Designing a minibinder against a DUF4440 domain-containing protein

The target was a DUF4440 domain-containing protein from Gammaproteobacteria, possibly just one domain of it. Its site spanned helices, strands and loops, mixing hydrophobic side chains with charged ones.

Target sequence: MKQLSEIRSNWHNSFLRGDVEILKDIEMPSFKAVNELGIECRDARYSTINKRVSDGRWFKSSVYASDVSLDILELGDTCIITGLGEIRSKDSTIRRIFFSEIWIKINEGWKINQIHTSNANI

Starting 63-residue minibinder: SLEALEEIYQKSEQPQLDAFGYWLDYLEEHGLDDYDDEENAEEAEKIFNEIMSVLLEIKRENQ

Modelled complex:
Amino acid sequence: MKQLSEIRSNWHNSFLRGDVEILKDIEMPSFKAVNELGIECRDARYSTINKRVSDGRWFKSSVYASDVSLDILELGDTCIITGLGEIRSKDSTIRRIFFSEIWIKINEGWKINQIHTSNANI
Amino acid sequence: SLEALEEIYQKSEQPQLDAFGYWLDYLEEHGLDDYDDEENAEEAEKIFNEIMSVLLEIKRENQ
């Protein structure tokens, strides 16, 4: 679990920094981001992130992710992580998110295959 | 603008990620992207929720 926690933190940071190469290392080729608007595939998301980072129009460096609550279900080589998270800068919150994540342990280590999110304050 | 949000709904393969982009652009354009100011952060969260509400309404109207 400690290794998964470190990989997951790296995944959060890589998304907020827009580091597609690290995201590609952590997200399965079949990774899906599911939300109220639909289902988003990994590679289409990378193209958008790369363009925004190149233009200087992605998240500011002060922005970080923080878990408010976390429940972890271990099922052999699968780990389901469910909770409430926040996107923050210093002491302020700019998003609140309910999430469910599916992590899979393969030969190369832990990879994420799916996240389901919804806005917590809608 | 409603036109930009309609275009995201109609054309985007990753509409929430594009909604993030629209949101970040809007915040910068309106001077709300200094999140260490708590009033800006509260407004930023409200604006994202409003963007999502509009996109969801567009989705409902096209179903």

All structures and binding effects here were computed, and none was observed in an experiment. Each design was made from the best one so far, which I call the reference. Substitutions always refer to the binder.

1. L17S replaced a leucine in binder helix 2 that lay against target Phe15, Arg45, Thr48 and Ile49. The mutant was classified as affinity-reducing in the prediction. Serine hydrogen-bonded to target Glu40 but retained only the Thr48 packing, suggesting that a polar contact could not repay the lost hydrophobic burial.

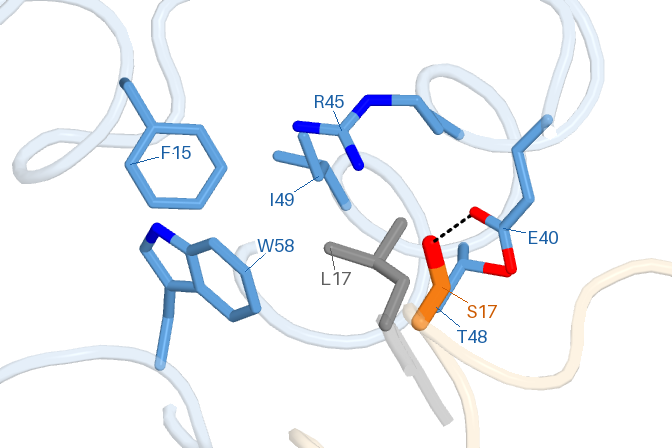
L17S, with the old side chain in gray, the new one in orange, and target residues including Phe15, Glu40, Thr48 and Ile49 in blue. Here and below, any dashes link polar atoms that lie close in one sampled model; some don't hold up in repeat predictions, and the text doesn't count them.

2. Q16R changed the neighboring glutamine, which touched target Asn35 and Glu40. Here's my read on the prediction: probably a gain in affinity. Arginine kept the backbone hydrogen bond to Glu40 and added a salt bridge to target Glu36 and a hydrogen bond to target Thr117. Its reach and charge likely suited this polar patch. This design became the reference.

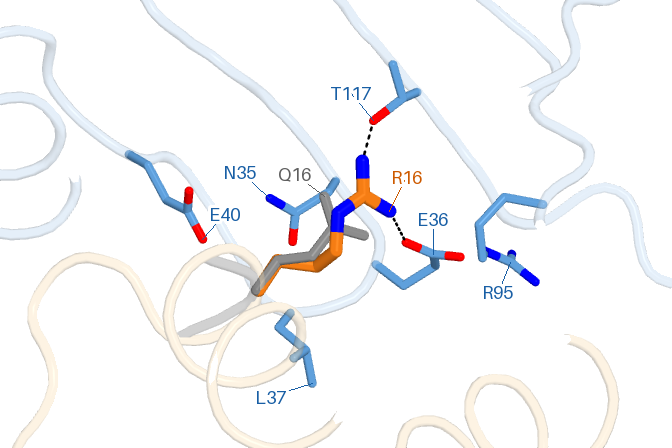
Q16R with target Asn35, Glu36, Glu40 and Thr117.

3. Q14N/R16S shortened that arginine and a loop glutamine that contacted target Glu40, Ala44 and Thr48. The computed binding call was weakened relative to the reference. Asparagine gained a hydrogen bond to the Ala44 backbone, while serine bonded to target Asn35 and Glu40 but no longer reached Glu36 or Thr117. I suspect the serine, though neither substitution was tested alone.

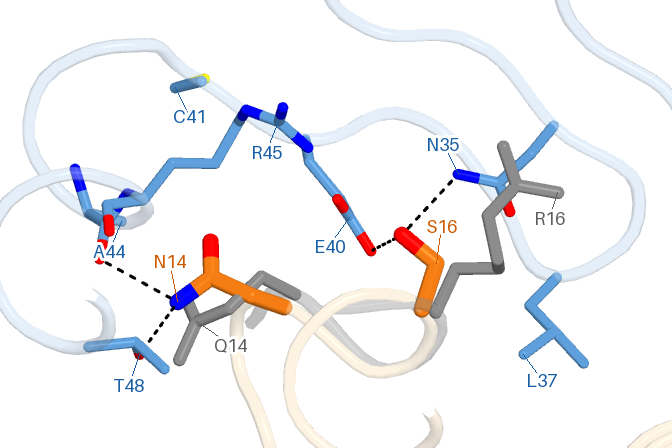
Q14N/R16S with target Asn35, Glu40, Ala44 and Thr48.

4. G21A added a methyl group to a helix 2 glycine whose backbone hydrogen-bonded to target Arg52. The predicted classification was affinity-reducing. Alanine kept that bond and rested against Arg52, but binder Arg16 lost its salt bridge to target Glu36. The extra bulk may have nudged the helix out of position.

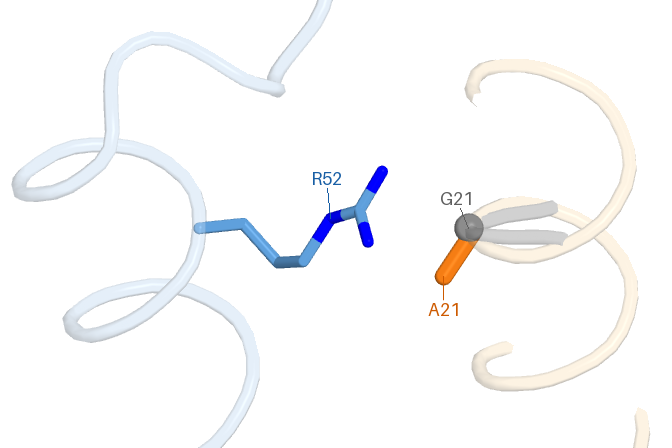
G21A beside target Arg52.

5. Q14N/P15K paired the same loop substitution with replacement of a helix 2 proline that touched target Leu37 and Glu40. I read the modelled result as a probable gain in affinity. Asparagine again bonded to the target Ala44 backbone, and lysine kept the Leu37 contact while making a backbone hydrogen bond to Glu40. Proline lacks an amide hydrogen, so replacing it plausibly helped, but the credit belongs to the pair. Both were carried forward.

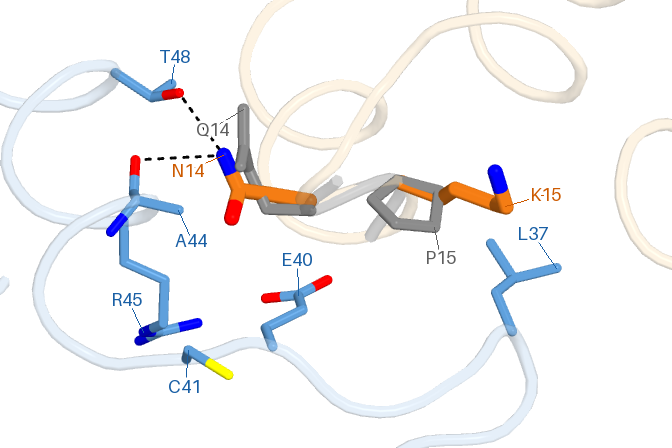
Q14N/P15K with target Leu37, Glu40, Ala44 and Thr48.

6. R16I/L17M replaced the arginine bonded to target Glu36 and Thr117 and the leucine seated against target Phe15. Predicted binding was weakened relative to the reference. Isoleucine traded those polar bonds for packing around target Val34, Asn35 and Glu40, and methionine reached target Trp58 but left Phe15. Either loss could have been responsible.

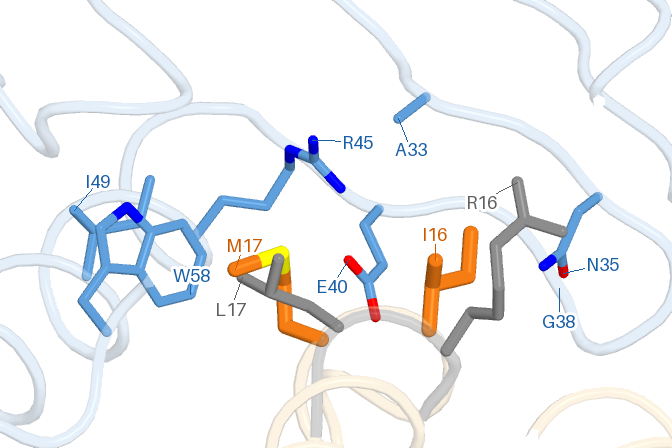
R16I/L17M with target Asn35, Glu40, Ile49 and Trp58.

7. R16E reversed the charge of that arginine, which paired with target Glu36 but also sat near the positive target Arg95. This mutant was computed to be affinity-neutral. Glutamate bridged to Arg95 while approaching the negative target Glu36 and Glu40. Either charge apparently met both attraction and repulsion here, and the reference kept arginine.

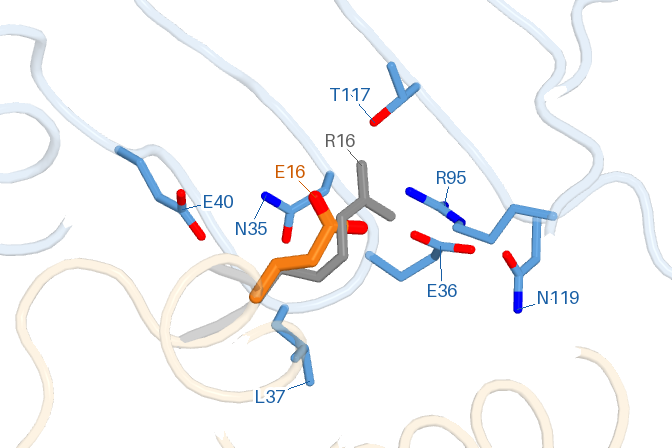
R16E with target Glu36, Glu40 and Arg95.

8. N49D altered a helix 3 asparagine that hydrogen-bonded to target Asn119 and touched target Asn121. My read on the calculation: probably no real difference. Aspartate preserved the hydrogen bond, which may have sufficed, although the Asn121 contact and the backbone bond from binder Lys15 to target Glu40 disappeared. It was not kept.

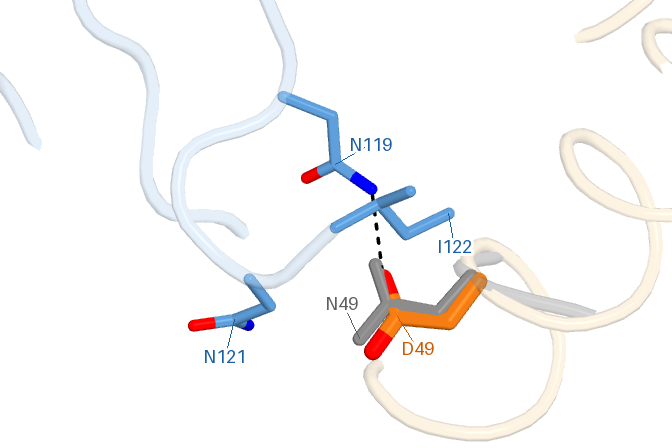
N49D with target Asn119, Asn121 and Ile122.

9. E13Y put an aromatic ring in place of a loop glutamate that only grazed target Ile39, Glu40 and Ala44. The predicted call was greatly weakened binding relative to the reference. This design could not be placed reliably on the target, and the glutamate's sparse contacts did not explain so large an effect.

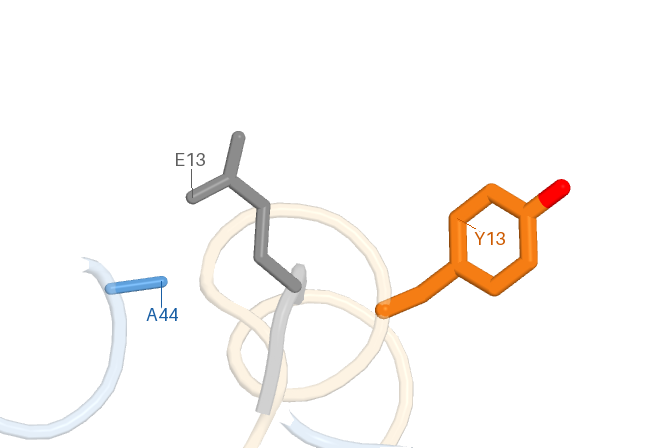
E13Y laid onto the earlier design's pose, beside target Ala44.

10. F20E exchanged a helix 2 phenylalanine that leaned on target Arg95. The prediction classified it as affinity-enhancing. Glutamate still lay along Arg95 and added a salt bridge to it. Countering that positive charge, close to the binder's own Arg16, was probably worth more than the ring. This design became the reference, despite binder Leu17 losing touch with target Ile49.

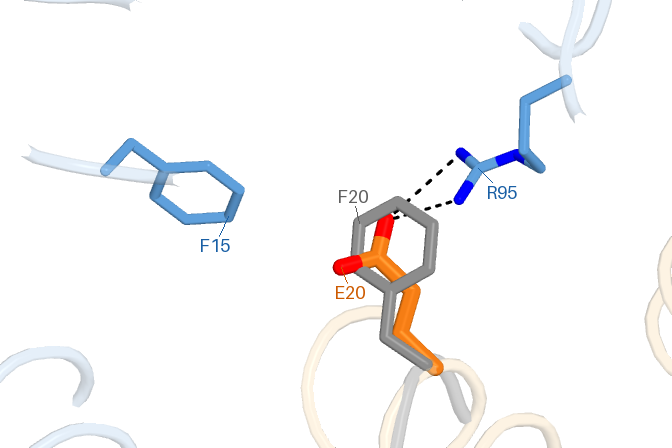
F20E with target Phe15 and Arg95.

11. D25S removed a helix 2 carboxylate that formed salt bridges with target Arg52 and Arg57. Going by the model, there was probably no real difference in affinity. Serine hydrogen-bonded to both arginines, so a neutral polar partner seemed adequate. The reference retained aspartate.

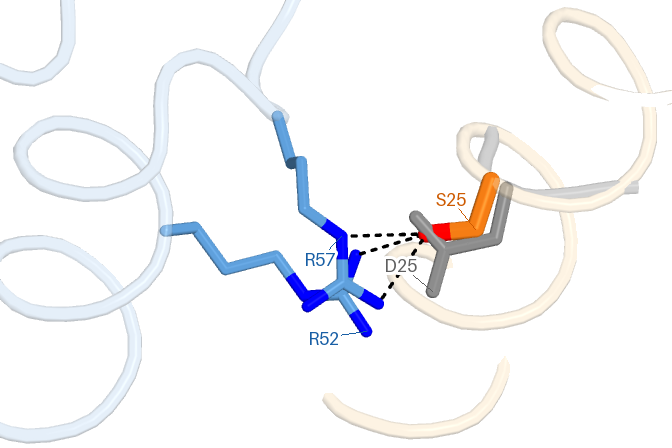
D25S with target Arg52 and Arg57.

12. G21D/D33E changed the glycine facing target Arg52 and lengthened a loop aspartate salt-bridged to target Lys60. Modelled binding was weaker than for the reference. The new aspartate bridged to target Arg52 and Arg57, but the glutamate scarcely reached Lys60. Binder Arg16 also lost target Leu37 and Thr117, and binder Leu17 lost its backbone bond to target Glu40. Crowding at position 21 may have shifted the helix, though D33E could share the blame.

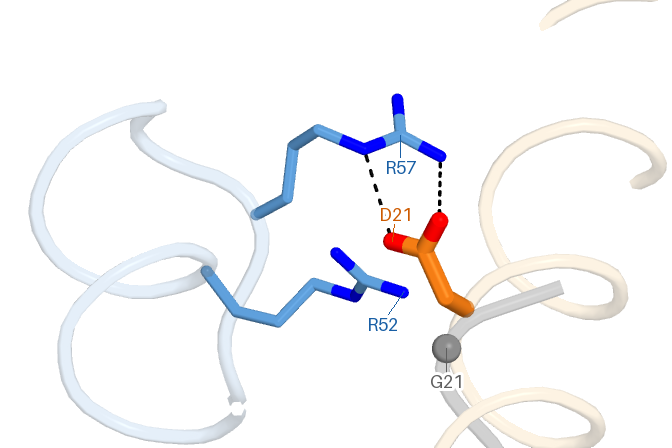
G21D with target Arg52 and Arg57.

13. E20D/E45K shortened the glutamate paired with target Arg95 and reversed the charge of a helix 3 glutamate that touched target Ile94 and bridged to target Arg96. The computed classification was affinity-neutral. Aspartate kept the Arg95 bridge. Lysine faced Arg96's like charge but contacted target Thr93, Ile94 and Asn121, which may have compensated. Neither substitution was adopted.

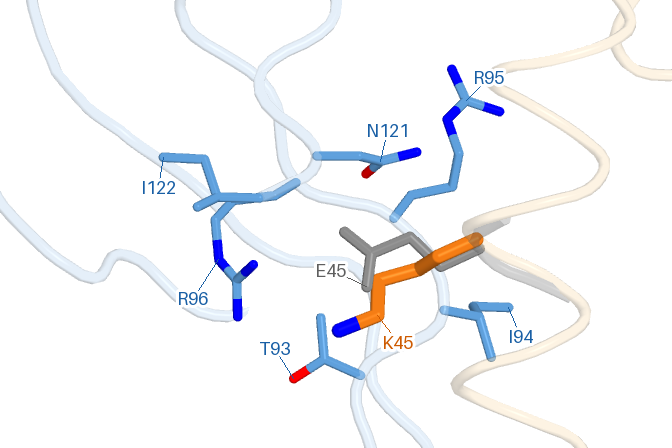
E45K with target Thr93, Ile94, Arg96 and Asn121.

14. K15R swapped the lysine resting on target Leu37 for another long, positive residue. Here's my read on its predicted affinity: probably no real difference. Arginine kept that packing and the backbone bond to target Glu40, likely the main jobs of this position. It added a hydrogen bond to the Leu37 backbone, while binder Asn49 lost target Asn121. Lysine stayed.

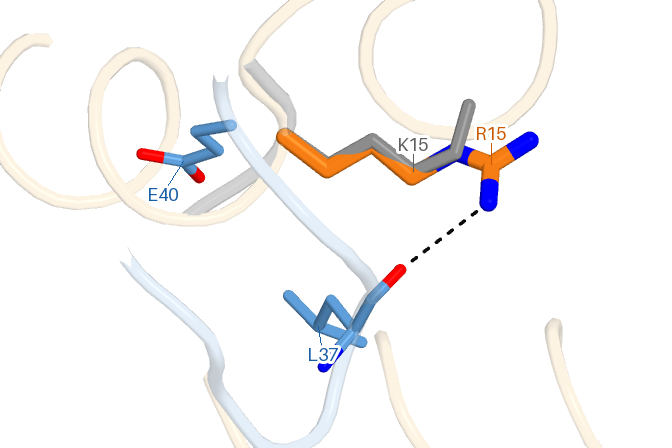
K15R with target Leu37 and Glu40.

15. R16E/Y35L combined the earlier charge reversal near target Glu36 with replacement of a loop tyrosine that nestled among target Val63, Ser89 and Ile94 and made a backbone hydrogen bond to target Ser92. Computed binding fell far below the reference. Leucine touched only Ile94, glutamate held no stable contact, and binder Asn14 and Lys15 lost interactions too. Since R16E alone had been neutral in an earlier reference, losing the tyrosine was the likelier cause, although the combination may have mattered.

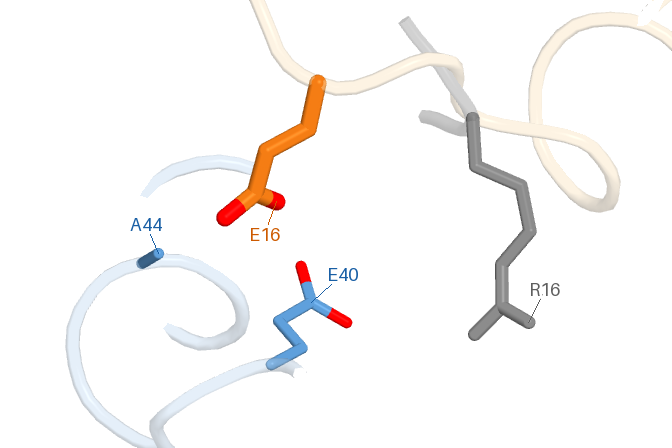
R16E near target Glu40 and Ala44, with the old binder laid onto the new pose.

16. G21K placed a long, positive side chain on the glycine whose backbone bonded to target Arg52. This mutant was predicted to be affinity-reducing. Lysine lay against Arg52 without that bond, and binder Glu20 lost its packing on target Arg95. With neutral, negative and positive replacements all appearing in poorer designs, limited room seemed a better explanation than charge.

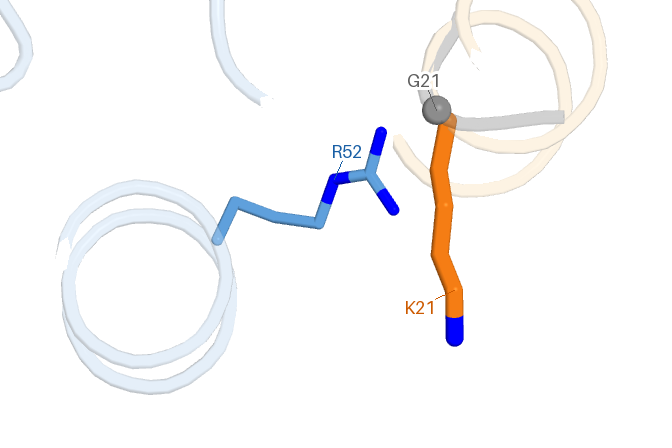
G21K beside target Arg52.

17. L55Y enlarged a helix 3 leucine in contact with target Leu37. I read the prediction as a probable loss in affinity. Tyrosine touched the same residue and gained nothing else, so the contacts left the result unexplained. A compact aliphatic side chain may simply have fitted better.

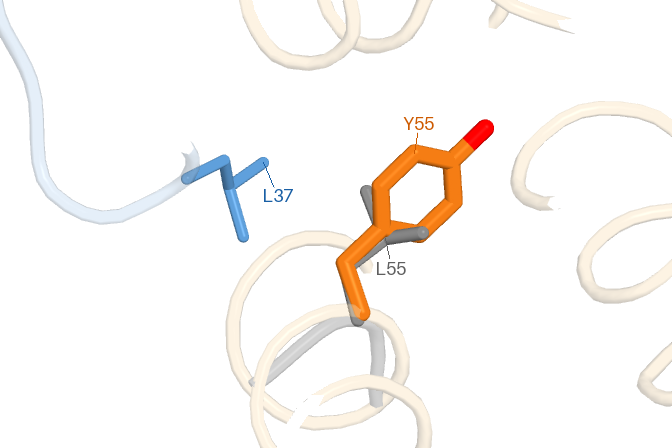
L55Y beside target Leu37.

18. E45A truncated the glutamate that lay on target Ile94 and bridged to target Arg96. The modelled call was much weaker binding than the reference. Alanine touched target Ile94 and Ile122, without the bridge. Elsewhere, binder Asn14 and Lys15 lost contacts while binder Asp18 and Glu20 found new salt bridges, suggesting a shifted pose. Because lysine had been tolerated here alongside E20D, side-chain length may have mattered more than charge.

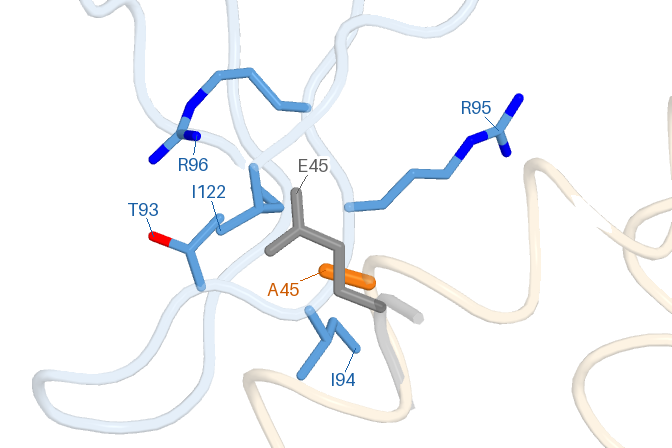
E45A with target Ile94, Arg96 and Ile122.

19. E20S/F48Y changed the glutamate bridged to target Arg95 and a helix 3 phenylalanine lying against target Arg95 and Asn119. My read on the computed result: probably a large loss in affinity. Both new residues hydrogen-bonded to Arg95, but its salt bridge was gone, and binder Arg16 lost target Glu36 and Leu37. The missing charge, the added ring hydroxyl or both could have disturbed this cluster.

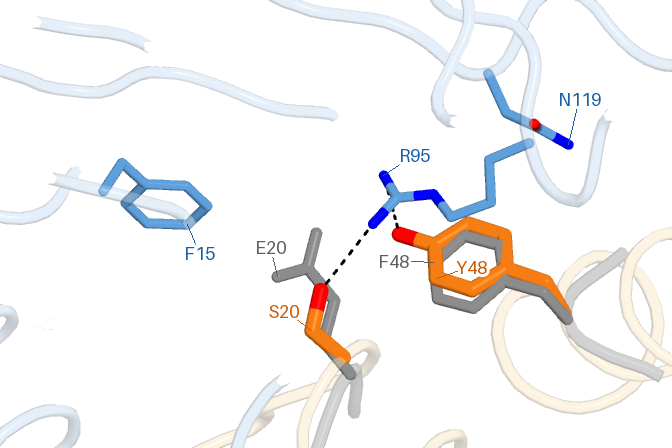
E20S/F48Y with target Phe15, Arg95 and Asn119.

The best design overall was design 10, carrying Q14N/P15K/Q16R/F20E. It was predicted to bind far better than the start, with a confidently modelled interface.

Final sequence: SLEALEEIYQKSENKRLDAEGYWLDYLEEHGLDDYDDEENAEEAEKIFNEIMSVLLEIKRENQ

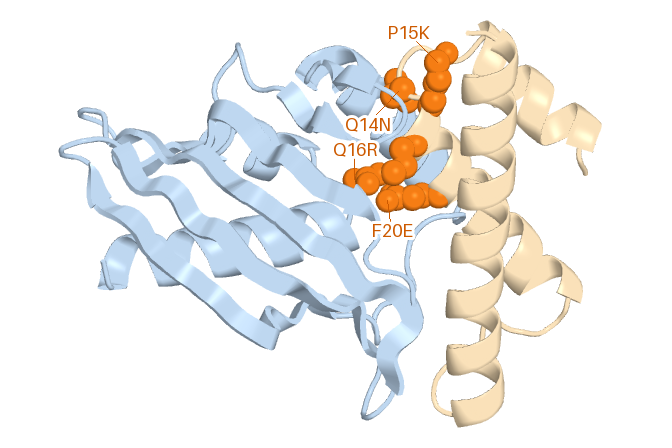
The final complex, with the target in pale blue, the binder in pale orange and side chains that differ from the start as orange spheres.

For this target, the predictions favored a binder whose positions 15 to 17 made backbone hydrogen bonds with target Glu40, preceded by Asn14 beside target Ala44 and Thr48. On the binder, that meant lysine or arginine at 15, arginine at 16 (glutamate was comparable as a single substitution), and leucine at 17 against target Phe15. They also favored an acidic residue at binder position 20 for target Arg95, glycine at 21 beside target Arg52, and aspartate or serine at 25.

Further along the binder, the favored designs kept Tyr35 and a long side chain at 45 around target Ile94, Phe48 against target Arg95, and Leu55 against target Leu37, though the evidence for Tyr35 and Phe48 came only from paired substitutions. The predictions argued against adding a side chain at binder position 21, cutting back 17 or 45, and placing tyrosine at 13 or 55.